Editing a Nanobody Against a Bacterial Phosphoribosyltransferase Domain

The target is a phosphoribosyltransferase domain-containing protein from bacteria. Proteins of this family typically handle substrates that carry a ribose-phosphate group. The binder is a nanobody, a single antibody domain of 124 residues that meets its target mainly through three loops, CDR1, CDR2 and CDR3. The structures and outcomes below all come from a structural model; they are plausible, but no experiment has checked them.

Target sequence: MNDTFCIPSNFQLVYQPQAIAGAVERMGRDIGVWADQVWRESHTDLLAIPILRGAIFFFADLVRAIPHSVEIAPARTWAYEDTENNKQRPQVQVNLEQVPAKGRSVLLVDDICDSGRTLHVLKQALLQAGARVVKSAVLVKRELPGENMDPDWIGFTYKGPEWLVGYGMDDCDRFRNLPGVYTILQAEKK

Starting nanobody sequence: QVQLQESGGGLVQTGGSLRLSCKASGRTFSINIMAWSRQAPGKQREFVASIWTGNGSTYYSGSVKGRFTVSRDNAKETVYLQMNDLKPEDSAVYYCAAGEFREFGGRRSGKTYWGRGTQVTVSS

The predicted pose of the binder on its target:
Amino acid sequence: MNDTFCIPSNFQLVYQPQAIAGAVERMGRDIGVWADQVWRESHTDLLAIPILRGAIFFFADLVRAIPHSVEIAPARTWAYEDTENNKQRPQVQVNLEQVPAKGRSVLLVDDICDSGRTLHVLKQALLQAGARVVKSAVLVKRELPGENMDPDWIGFTYKGPEWLVGYGMDDCDRFRNLPGVYTILQAEKK
Amino acid sequence: QVQLQESGGGLVQTGGSLRLSCKASGRTFSINIMAWSRQAPGKQREFVASIWTGNGSTYYSGSVKGRFTVSRDNAKETVYLQMNDLKPEDSAVYYCAAGEFREFGGRRSGKTYWGRGTQVTVSS
Repeated sequence: MNDTFCIPSNFQLVYQPQAIAGAVERMGRDIGVWADQVWRESHTDLLAIPILRGAIFFFADLVRAIPHSVEIAPARTWAYEDTENNKQRPQVQVNLEQVPAKGRSVLLVDDICDSGRTLHVLKQALLQAGARVVKSAVLVKRELPGENMDPDWIGFTYKGPEWLVGYGMDDCDRFRNLPGVYTILQAEKK
Repeated sequence: QVQLQESGGGLVQTGGSLRLSCKASGRTFSINIMAWSRQAPGKQREFVASIWTGNGSTYYSGSVKGRFTVSRDNAKETVYLQMNDLKPEDSAVYYCAAGEFREFGGRRSGKTYWGRGTQVTVSS
């Protein structure tokens, strides 16, 4: 297939669509084992929660790769600065009002995990709302030594500071719909 | 907006050492990771080393591990790359980079900030 998408010349392909599909298939099979166990133990489906907007494509492909019924409920997250105790330290806030978490086994799905704080905040909020267990899947985990908030399933690990774009991940709200994942290189100088 | 300024490059003989500096200025409070990458003529830019500004954790490419050390001066928003036992293969333009974690801001810039680079040349 020709690339009819106008991709900036300084984008460099990191994960081609075929590699992404393989990772999604693998993770879907592994999560399916968990989903079957949950059904046998509790007669409930997994409650799968995408962290939008970045996870939109990964979530869609992943849950379709799980060979078991899942229930879907989106959660809202946003960031704000905590100015009461510290200057300009970002905080993550969540709204779970419409998420039926009580008694449920929850699968959180996100596009990329850098520090793990977003997933940690969501896991704690879901547990406080009565979730039985919370596990997470990400397409990409940024490699950060000493990090203790690793997701339960990881598609790829990525080294370096580069901004990743495509397959839901944006560059200033652009390029989410690229079929692969790219990094943005410094533009060539004139 | 964040500006990065590298310094410390130059000409050095095989086996020698250099120390690169990268000073960050502007809205640096949003920077979560700082890194060094390098690019030799005709080659793709490659990752060298990184440091997480929050806890100081470091990470190295296999080609430089054990020879290079990245460190940060917390007060000055400056990152250093100590390069020891230099080899001709280390010759490149070295770029400082700074990035944000997506997790900490819903209104991310979508940019990796890059310096202008500093030339390192290792002669045999």

Residues are numbered sequentially along each chain. The site on the target is built mostly from loops. It has a greasy side, with Pro145, Pro161, Trp163 and Met169, and many acidic residues, including Glu81, Asp82, Asp114, Glu143, Glu162, Asp170 and Asp171. Arg117, Arg142 and Lys159 add some positive charge.

In the starting model, CDR3 of the nanobody did much of the work. Its Arg102 formed a salt bridge with target Asp170 and lay against Trp163, while its Glu103 hydrogen-bonded to the stretch from Asp114 to Gly116. CDR2 covered the target around Glu143 to Glu147, and CDR1 reached Gln88 and Pro161. Each design below was compared with the working design, meaning the best one so far, which at first was the starting nanobody.

1. In our computational screen, Ser57 to Ile in CDR2 and Phe101 to Trp in CDR3 were together predicted to weaken binding. In the working design, the Ser57 side chain hydrogen-bonded to the backbone of target Pro145, and Phe101 lay against Asp114, Ser115, Arg142 and Leu144. The model could not place the variant reliably, so its new contacts are unknown. Isoleucine has no polar group to replace serine's hydrogen bond, which may be part of the reason, but the two mutations cannot be separated. The starting nanobody stayed the working design.

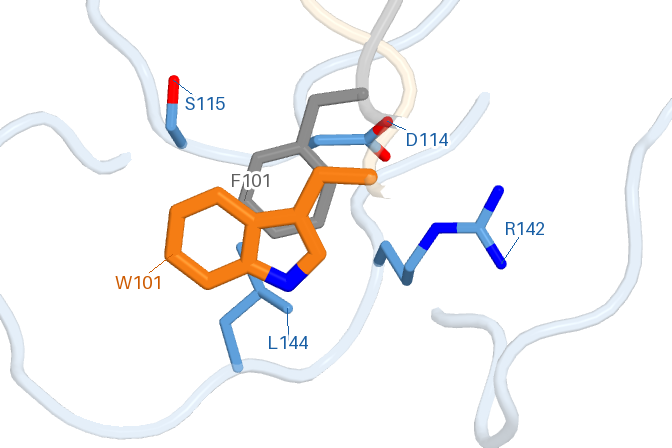
Phe101 to Trp in CDR3, with the old side chain in gray, the new one in orange, and target residues Asp114, Ser115, Arg142 and Leu144 in blue. Only one of the repeated predictions is pictured each time, with dashes for its possible hydrogen bonds; the text goes by what most predictions agree on, which may be fewer bonds.

2. In the Gly110 to Val variant, the bond with the target was predicted to be weaker than in the working design. Gly110 sits in CDR3, where it only grazed target Trp163 and Asp171, so there was little contact to lose. The variant had no dependable modelled placement. Valine adds bulk where glycine had no side chain at all, and that may have disturbed the loop, though the contacts themselves do not show it. The mutation was dropped.

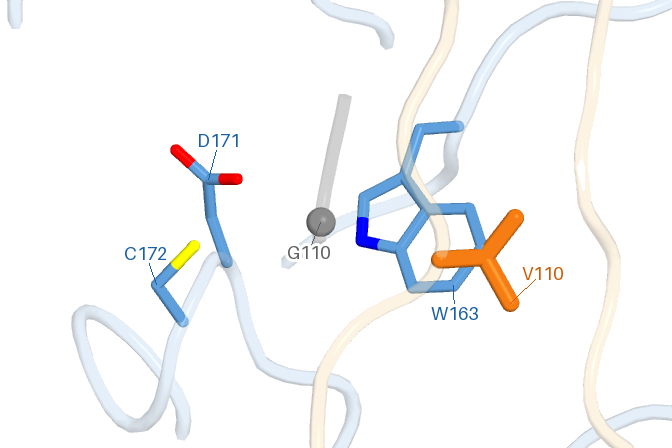
Gly110 to Val, laid onto the earlier design's pose, near target residues Trp163, Asp171 and Cys172.

3. Our model estimated that Phe29 to Tyr in CDR1, Tyr59 to Gln in CDR2 and Gly105 to Lys in CDR3 together boosted binding. The gain is not obvious from the contacts. Phe29 had rested on target Gln88, while the new Tyr29 held no lasting contact. Tyr59 had touched Glu143, Pro145 and Lys159, with a hydrogen bond to Lys159; Gln59 kept only Glu143, now hydrogen-bonding to its backbone. Lys105 made no steady contact, as Gly105 had made almost none. Elsewhere, the binder's Phe47 gained contact with Lys159. A polar glutamine can suit an exposed backbone, but no single mutation can be credited. All three were carried into the working design.

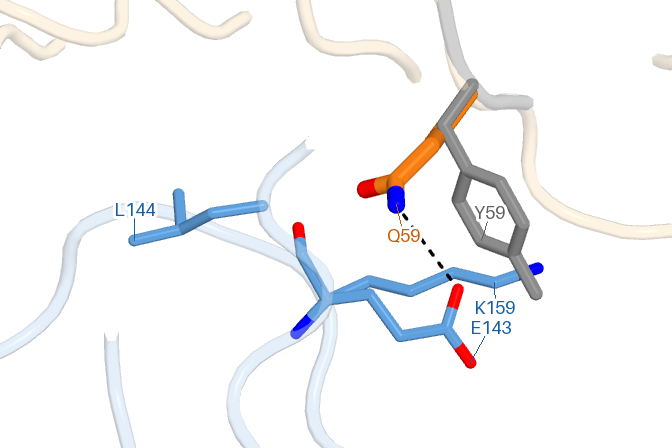
Tyr59 to Gln, with the old binder laid onto the new pose, beside target residues Glu143, Leu144 and Lys159.

4. The sequence containing Gly106 to Val and Thr112 to Pro, both in CDR3, was predicted to bind the target much more loosely. Gly106 had only brushed target Ala79. Thr112 was far busier: it lay against Pro161 and Glu162, and its side chain hydrogen-bonded to the backbone of Trp163. Proline's side chain cannot form that hydrogen bond, a likely contributor to the loss. The model settled on no trustworthy placement, and the pair leaves the share of each mutation open. The working design was unchanged.

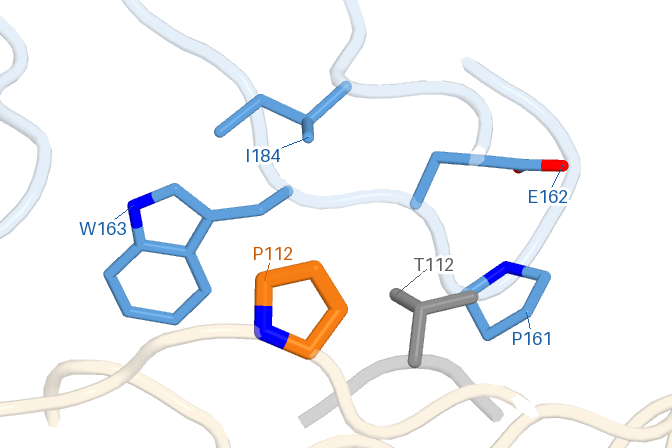
Thr112 to Pro, near target residues Pro161, Glu162, Trp163 and Ile184.

5. As a result of Thr112 to Tyr, much of the affinity toward the target was predicted to be lost. This mutation was made alone, so the large drop belongs to position 112 itself. The threonine again had its contacts with target Pro161 and Glu162 and its hydrogen bond to the Trp163 backbone, and the tyrosine could not be placed with confidence. Tyrosine is much larger than threonine, and the likeliest reading is that this part of the interface has no room for it. Thr112 was kept.

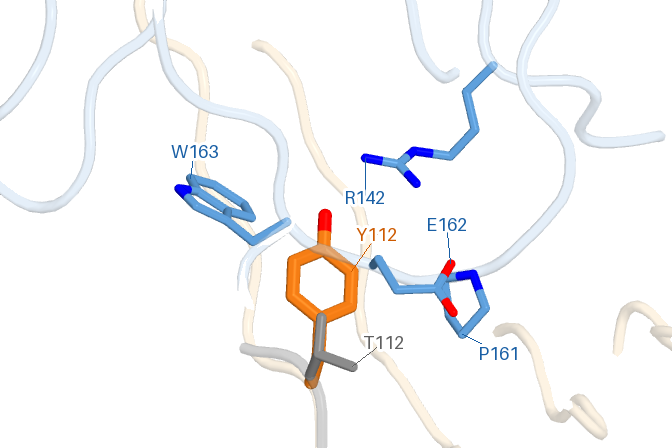
Thr112 to Tyr, laid onto the earlier design's pose, with target residues Arg142, Pro161, Glu162 and Trp163.

6. In our computational screen, Ser57 to Tyr in CDR2 and Lys105 to Arg in CDR3 were together predicted to weaken binding. Ser57 lay against target Pro145 in the working design, while Lys105 had no steady partner. The variant's own contacts could not be modelled reliably. Lysine to arginine keeps the positive charge, whereas serine to tyrosine adds a great deal of bulk, so crowding at position 57 is one possible cause. The pair does not prove it. Neither mutation was kept.

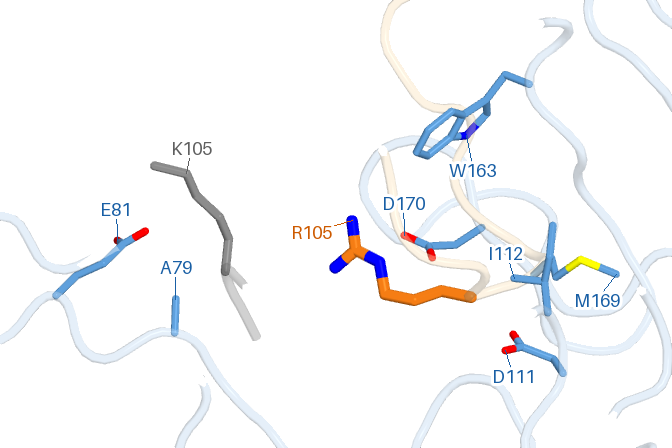
Lys105 to Arg, laid onto the earlier design's pose, near target residues Ala79, Glu81, Asp111, Ile112, Trp163, Met169 and Asp170.

7. In the variant with Ile33 to Gln in CDR1 and Ser109 to Tyr and Gly110 to Gln in CDR3, the bond with the target was predicted to be much weaker than in the working design. Ile33 had rested on target Pro161, a greasy contact that a polar glutamine would be expected to serve less well. Ser109 and Gly110 had each just grazed Trp163. With three changes at once and no reliable placement, the blame cannot be divided. The working design stayed as it was.

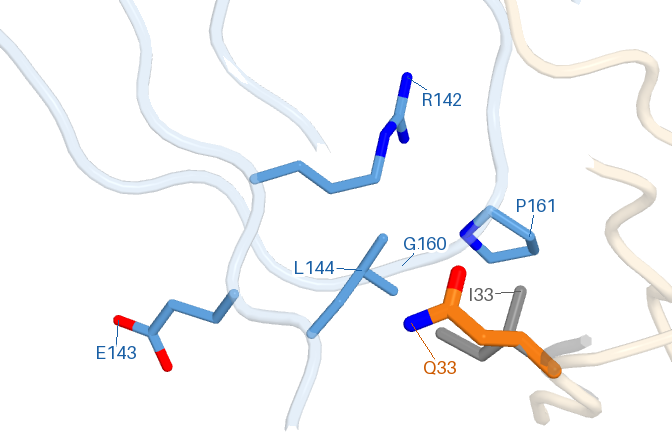
Ile33 to Gln, laid onto the earlier design's pose, near target residues Arg142, Glu143, Leu144, Gly160 and Pro161.

8. Our model estimated that Ala35 to Tyr in CDR1, together with Glu103 to Gln and Thr112 to Trp in CDR3, greatly diminished binding. Ala35 had touched target Pro161. Glu103 had been well anchored, lying against Asp114 and Ser115 and hydrogen-bonding to Ser115 and to the backbone of Ser115 and Gly116. Thr112 held its usual place by Pro161, Glu162 and Trp163. No replacement could be placed with confidence. Two small residues became large aromatic ones, so crowding is a fair suspicion, but the effect of Glu103 to Gln remains hidden. All three were discarded.

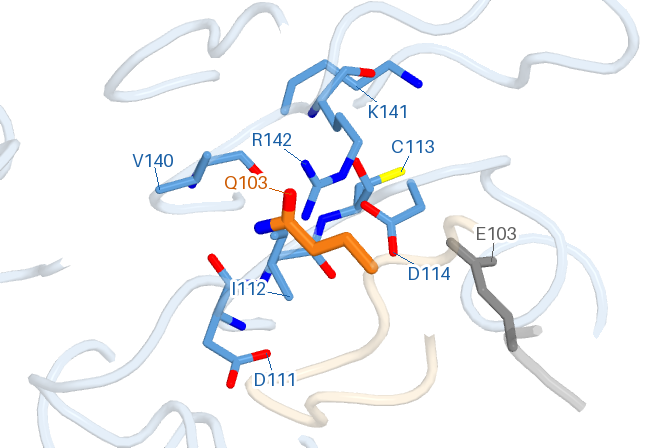
Glu103 to Gln, laid onto the earlier design's pose, near target residues Asp111, Ile112, Cys113, Asp114, Val140, Lys141 and Arg142.

9. The sequence containing Phe101 to Ser and Arg108 to Tyr, both in CDR3, was predicted to bind the target much more loosely. Phe101 lay against target Arg142 in this model of the working design, and Arg108 had no steady contact. Serine is small and polar, so it probably could not replace the broad surface of phenylalanine. The variant's placement was too uncertain to show what happened, and a contribution from position 108 cannot be excluded. Phe101 and Arg108 both stayed.

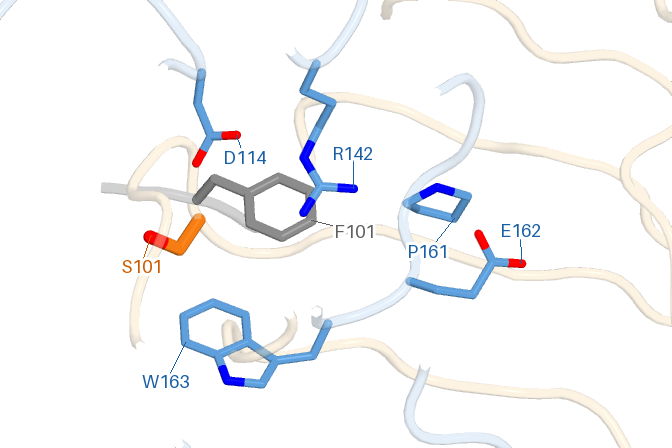
Phe101 to Ser, laid onto the earlier design's pose, near target residues Asp114, Arg142, Pro161, Glu162 and Trp163.

10. As a result of Glu103 to Asn, Phe104 to Tyr and Ser109 to Asp, all in CDR3, much of the affinity toward the target was predicted to be lost. Glu103 had its hydrogen bonds around target Ser115 and Gly116, Phe104 lay against Pro90 and Arg117, and Ser109 grazed Trp163. Asparagine is shorter than glutamate and may not have reached the same partners. That is only one candidate among three mutations, and the model offered no dependable picture of the new contacts. The working design was left alone.

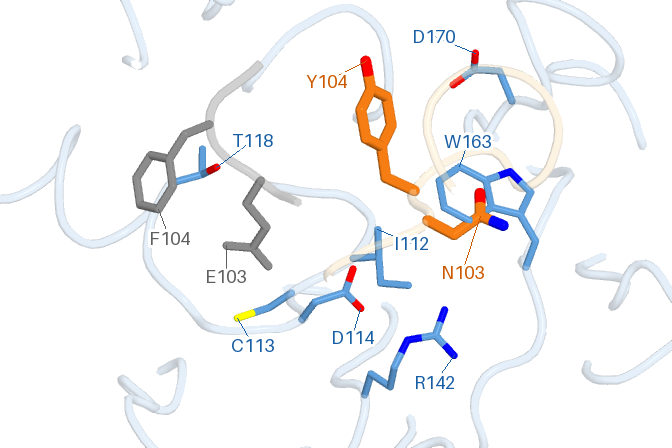
Glu103 to Asn and Phe104 to Tyr, laid onto the earlier design's pose, near target residues Ile112, Cys113, Asp114, Thr118, Arg142, Trp163 and Asp170.

11. In our computational screen, Thr112 to Glu was predicted to weaken binding greatly. This CDR3 threonine was again the only residue changed. It gave up a side chain that touched target Pro161 and Glu162 and hydrogen-bonded to the Trp163 backbone. Glutamate is larger and negatively charged, and the nearby Glu162 carries the same charge, so repulsion probably added to the problem. The new side chain had no reliable placement to confirm this. Thr112 was retained.

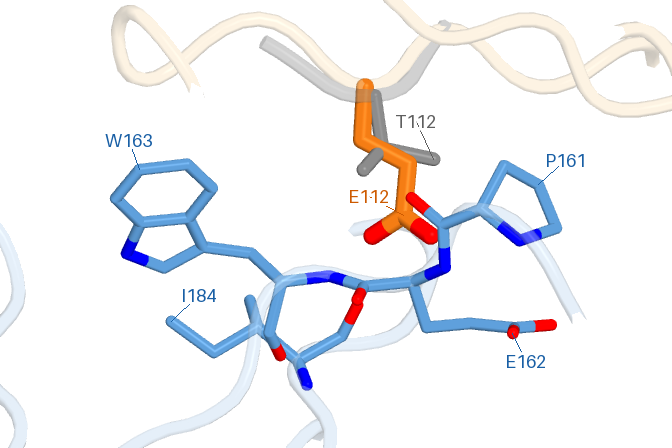
Thr112 to Glu, laid onto the earlier design's pose, near target residues Pro161, Glu162, Trp163 and Ile184.

12. In the Gly99 to Met variant, the bond with the target was predicted to be stronger than in the working design. Gly99, in CDR3, had barely met target Pro161. Met99 lay against both Pro161 and Arg142, and its long, greasy side chain probably supplied contact surface that glycine lacked. Around it, the binder's Ala97 also reached Pro161, Ile33 moved from Pro161 to Pro145, and Arg27 formed a salt bridge with Glu81. Thr112 lost its touch on Glu162. Since this was a single mutation, the predicted gain is its own, and Met99 joined the working design.

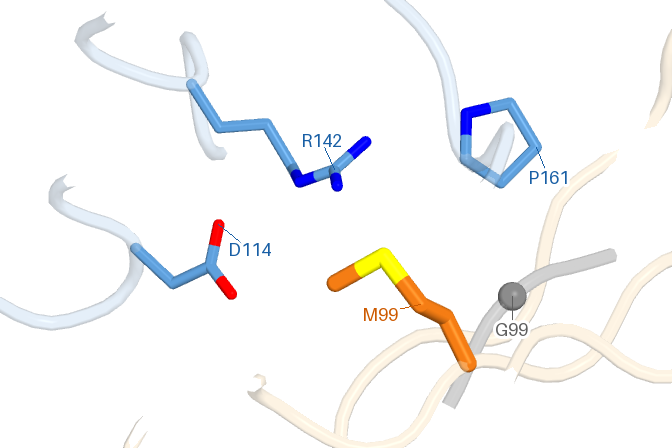
Gly99 to Met, near target residues Asp114, Arg142 and Pro161.

13. Our model estimated that Glu100 to Tyr, Phe101 to Tyr and Lys111 to Phe, all in CDR3, together greatly diminished binding. Glu100 and Lys111 had each only skimmed target Trp163, while Phe101 lay against Asp114, Ser115 and Leu144. The variant could not be placed with confidence. Lys111 to Phe removed a positive charge from an acidic neighborhood, which may have hurt, but the three mutations cannot be told apart. None was adopted.

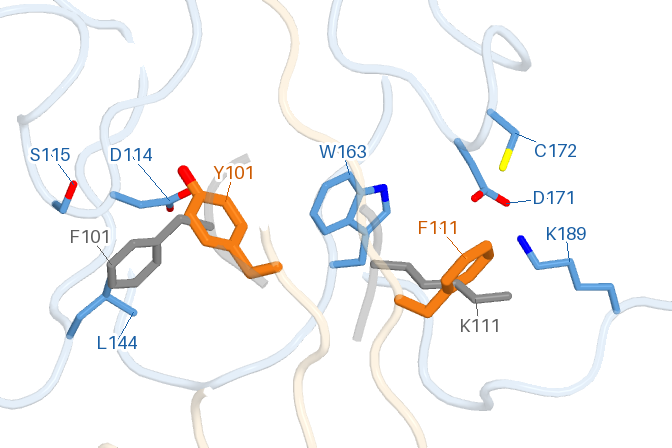
Phe101 to Tyr and Lys111 to Phe, near target residues Asp114, Ser115, Leu144, Trp163, Asp171, Cys172 and Lys189.

14. The sequence containing Phe104 to Glu and Lys111 to Arg, both in CDR3, was predicted to bind the target more tightly. Phe104 had lain against target Pro90, Val92 and Arg117, and Glu104 gave all that up for a faint touch on Ala79. Lys111 had skimmed Trp163, while Arg111 formed a salt bridge with Asp171. That pairing of opposite charges is the clearest visible gain, though the pair was never split. The binder's Trp52 also reached Ser115, while Gln44 lost Gln12 and Ser109 lost Cys172. Both mutations entered the working design.

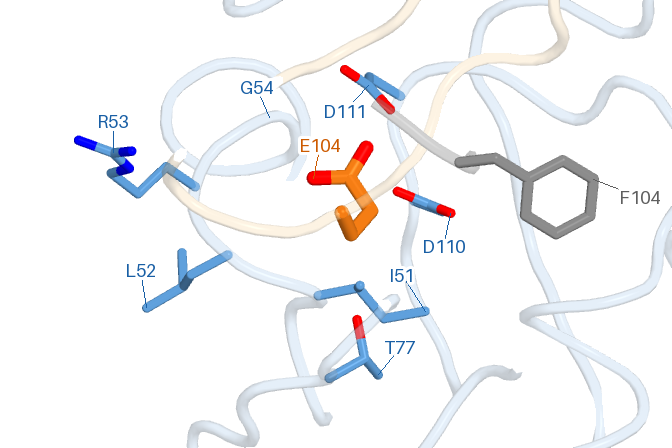
Phe104 to Glu, with the old binder laid onto the new pose, near target residues Ile51, Leu52, Arg53, Gly54, Thr77, Asp110 and Asp111.

15. As a result of Glu103 to Trp, much of the affinity toward the target was predicted to be lost. This was a lone change in CDR3, so the large drop belongs to position 103. The contacts explain it poorly: in this model of the working design, Glu103 only skimmed target Ala79, whereas earlier models had it hydrogen-bonded around Ser115. Tryptophan is bulky and has no negative charge, so it could hardly stand in for glutamate in that earlier role. Its own placement was unreliable. Glu103 stayed.

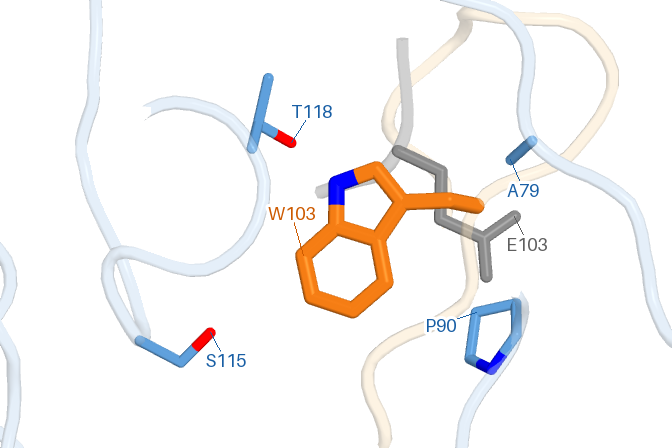
Glu103 to Trp, near target residues Ala79, Pro90, Ser115 and Thr118.

16. In our computational screen, Arg102 to Tyr was predicted to weaken binding greatly. In the working design, this CDR3 arginine formed a salt bridge with target Asp170, hydrogen-bonded through its side chain to the backbone of Leu164 and Asp170, and lay against Ile112, Trp163 and Met169. Its own backbone also hydrogen-bonded to Asp114. Tyr102 lay against Arg89 instead, and the whole binder shifted. Thr112 lost its hydrogen bond to the Trp163 backbone, and small gains, such as Arg45 on Leu185, did not make up for it. Tyrosine has no positive charge to offer Asp170, a likely reason for the drop. Arg102 was kept.

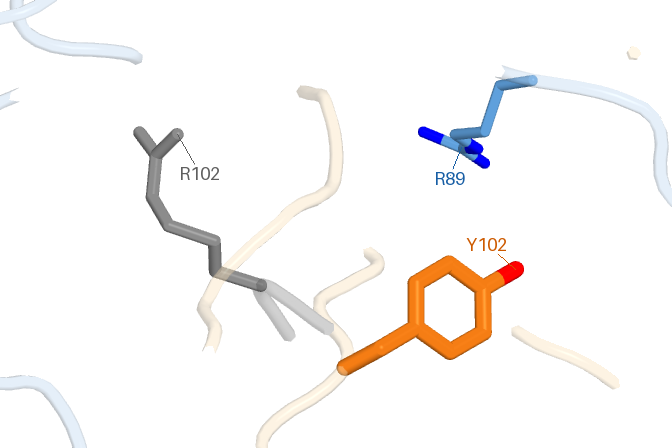
Arg102 to Tyr, with the old binder laid onto the new pose, near target residue Arg89.

17. In the Glu100 to Lys variant, the bond with the target was predicted to be stronger than in the working design. Glu100, in CDR3, had grazed target Trp163. Lys100 touched Asp82, Asp114 and Trp163, all lightly. Replacing a negative charge with a positive one beside two aspartates probably eased repulsion and added some attraction. Arg102 gained contact with Asp114 and Arg111 with Ile184, while Trp52 lost Ser115. The mutation stood alone, so it earns the predicted gain, and Lys100 joined the working design.

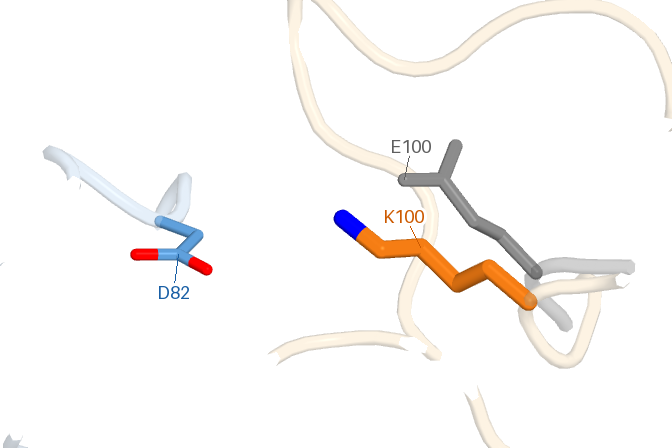
Glu100 to Lys, near target residue Asp82.

18. Our model estimated that Thr58 to Val in CDR2 and Phe101 to Leu in CDR3 together diminished binding. Thr58 had brushed target Pro145 and Gly146, and Val58 brushed only Pro145. Phe101 had covered Asp114, Ser115 and Leu144, and Leu101 kept only Asp114. Leucine is smaller and lacks the aromatic ring, which fits the reduced contact. Arg102 also lost Asp114, and the backbone hydrogen bond from Gly115 to Gln186 disappeared. A new salt bridge between the binder's Glu104 and Arg89 did not compensate. Neither mutation was kept.

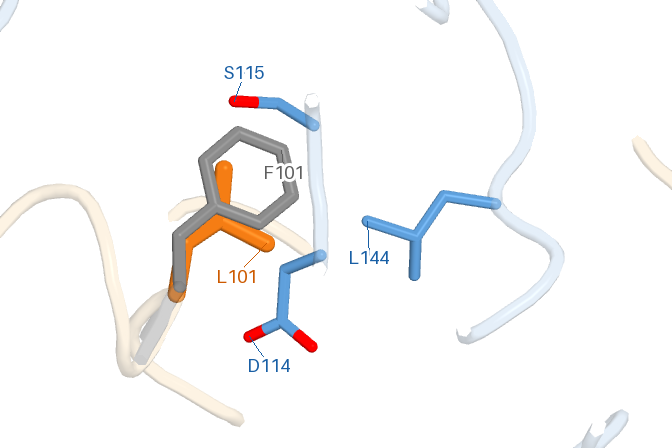
Phe101 to Leu, near target residues Asp114, Ser115 and Leu144.

The best design overall was therefore the one that gained Glu100 to Lys. It carries seven mutations relative to the start: Phe29 to Tyr, Tyr59 to Gln, Gly99 to Met, Glu100 to Lys, Phe104 to Glu, Gly105 to Lys and Lys111 to Arg. It was predicted to bind far better than the starting nanobody, and its modelled interface was confident.

Final nanobody sequence: QVQLQESGGGLVQTGGSLRLSCKASGRTYSINIMAWSRQAPGKQREFVASIWTGNGSTQYSGSVKGRFTVSRDNAKETVYLQMNDLKPEDSAVYYCAAMKFREEKGRRSGRTYWGRGTQVTVSS

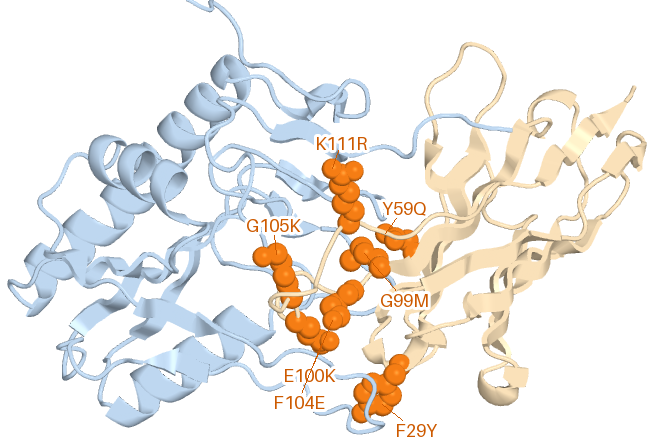
The whole final complex, with the target in pale blue, the binder in pale orange, and the side chains that differ from the start shown as orange spheres.

What does this target want from a binder? The predictions favor a CDR3 that brings positive charge to the acidic parts of the site. Arg102 is the clearest case: it pairs with target Asp170, and its replacement by tyrosine alone was predicted to be very costly. Lys100, near Asp82 and Asp114, was favored on its own. Arg111, paired with Asp171, arrived in a favorable pair, so its share is less certain. In the final model Lys105 also pairs with Asp170, but it came in as one of three mutations.

Negative charge still has a place. Glu103 hydrogen-bonds around Asp114, Ser115 and Gly116 in the final model, and tryptophan there was predicted to be very unfavorable. Glutamine and asparagine appeared only in losing combinations, which point the same way less firmly.

Position 112 favors a small side chain that can hydrogen-bond to the Trp163 backbone. Tyrosine and glutamate each failed there alone in the predictions, and proline and tryptophan failed in company. Position 101 appears to favor phenylalanine, since tryptophan, serine, tyrosine and leucine all came with predicted losses, though always beside other changes. Position 99 favors methionine over glycine, for its greasy contact with Pro161 and the surface it lays on Arg142.

In CDR2, the predictions lean toward keeping Ser57 small, while Gln59 belonged to a favorable trio that was never separated. At Gly110, valine alone was predicted to weaken binding, so added bulk there looks unwise. Overall, the predictions favor protecting Arg102, Glu103 and Thr112, adding positive charge only where target acids are close, and avoiding bulky replacements at tight positions.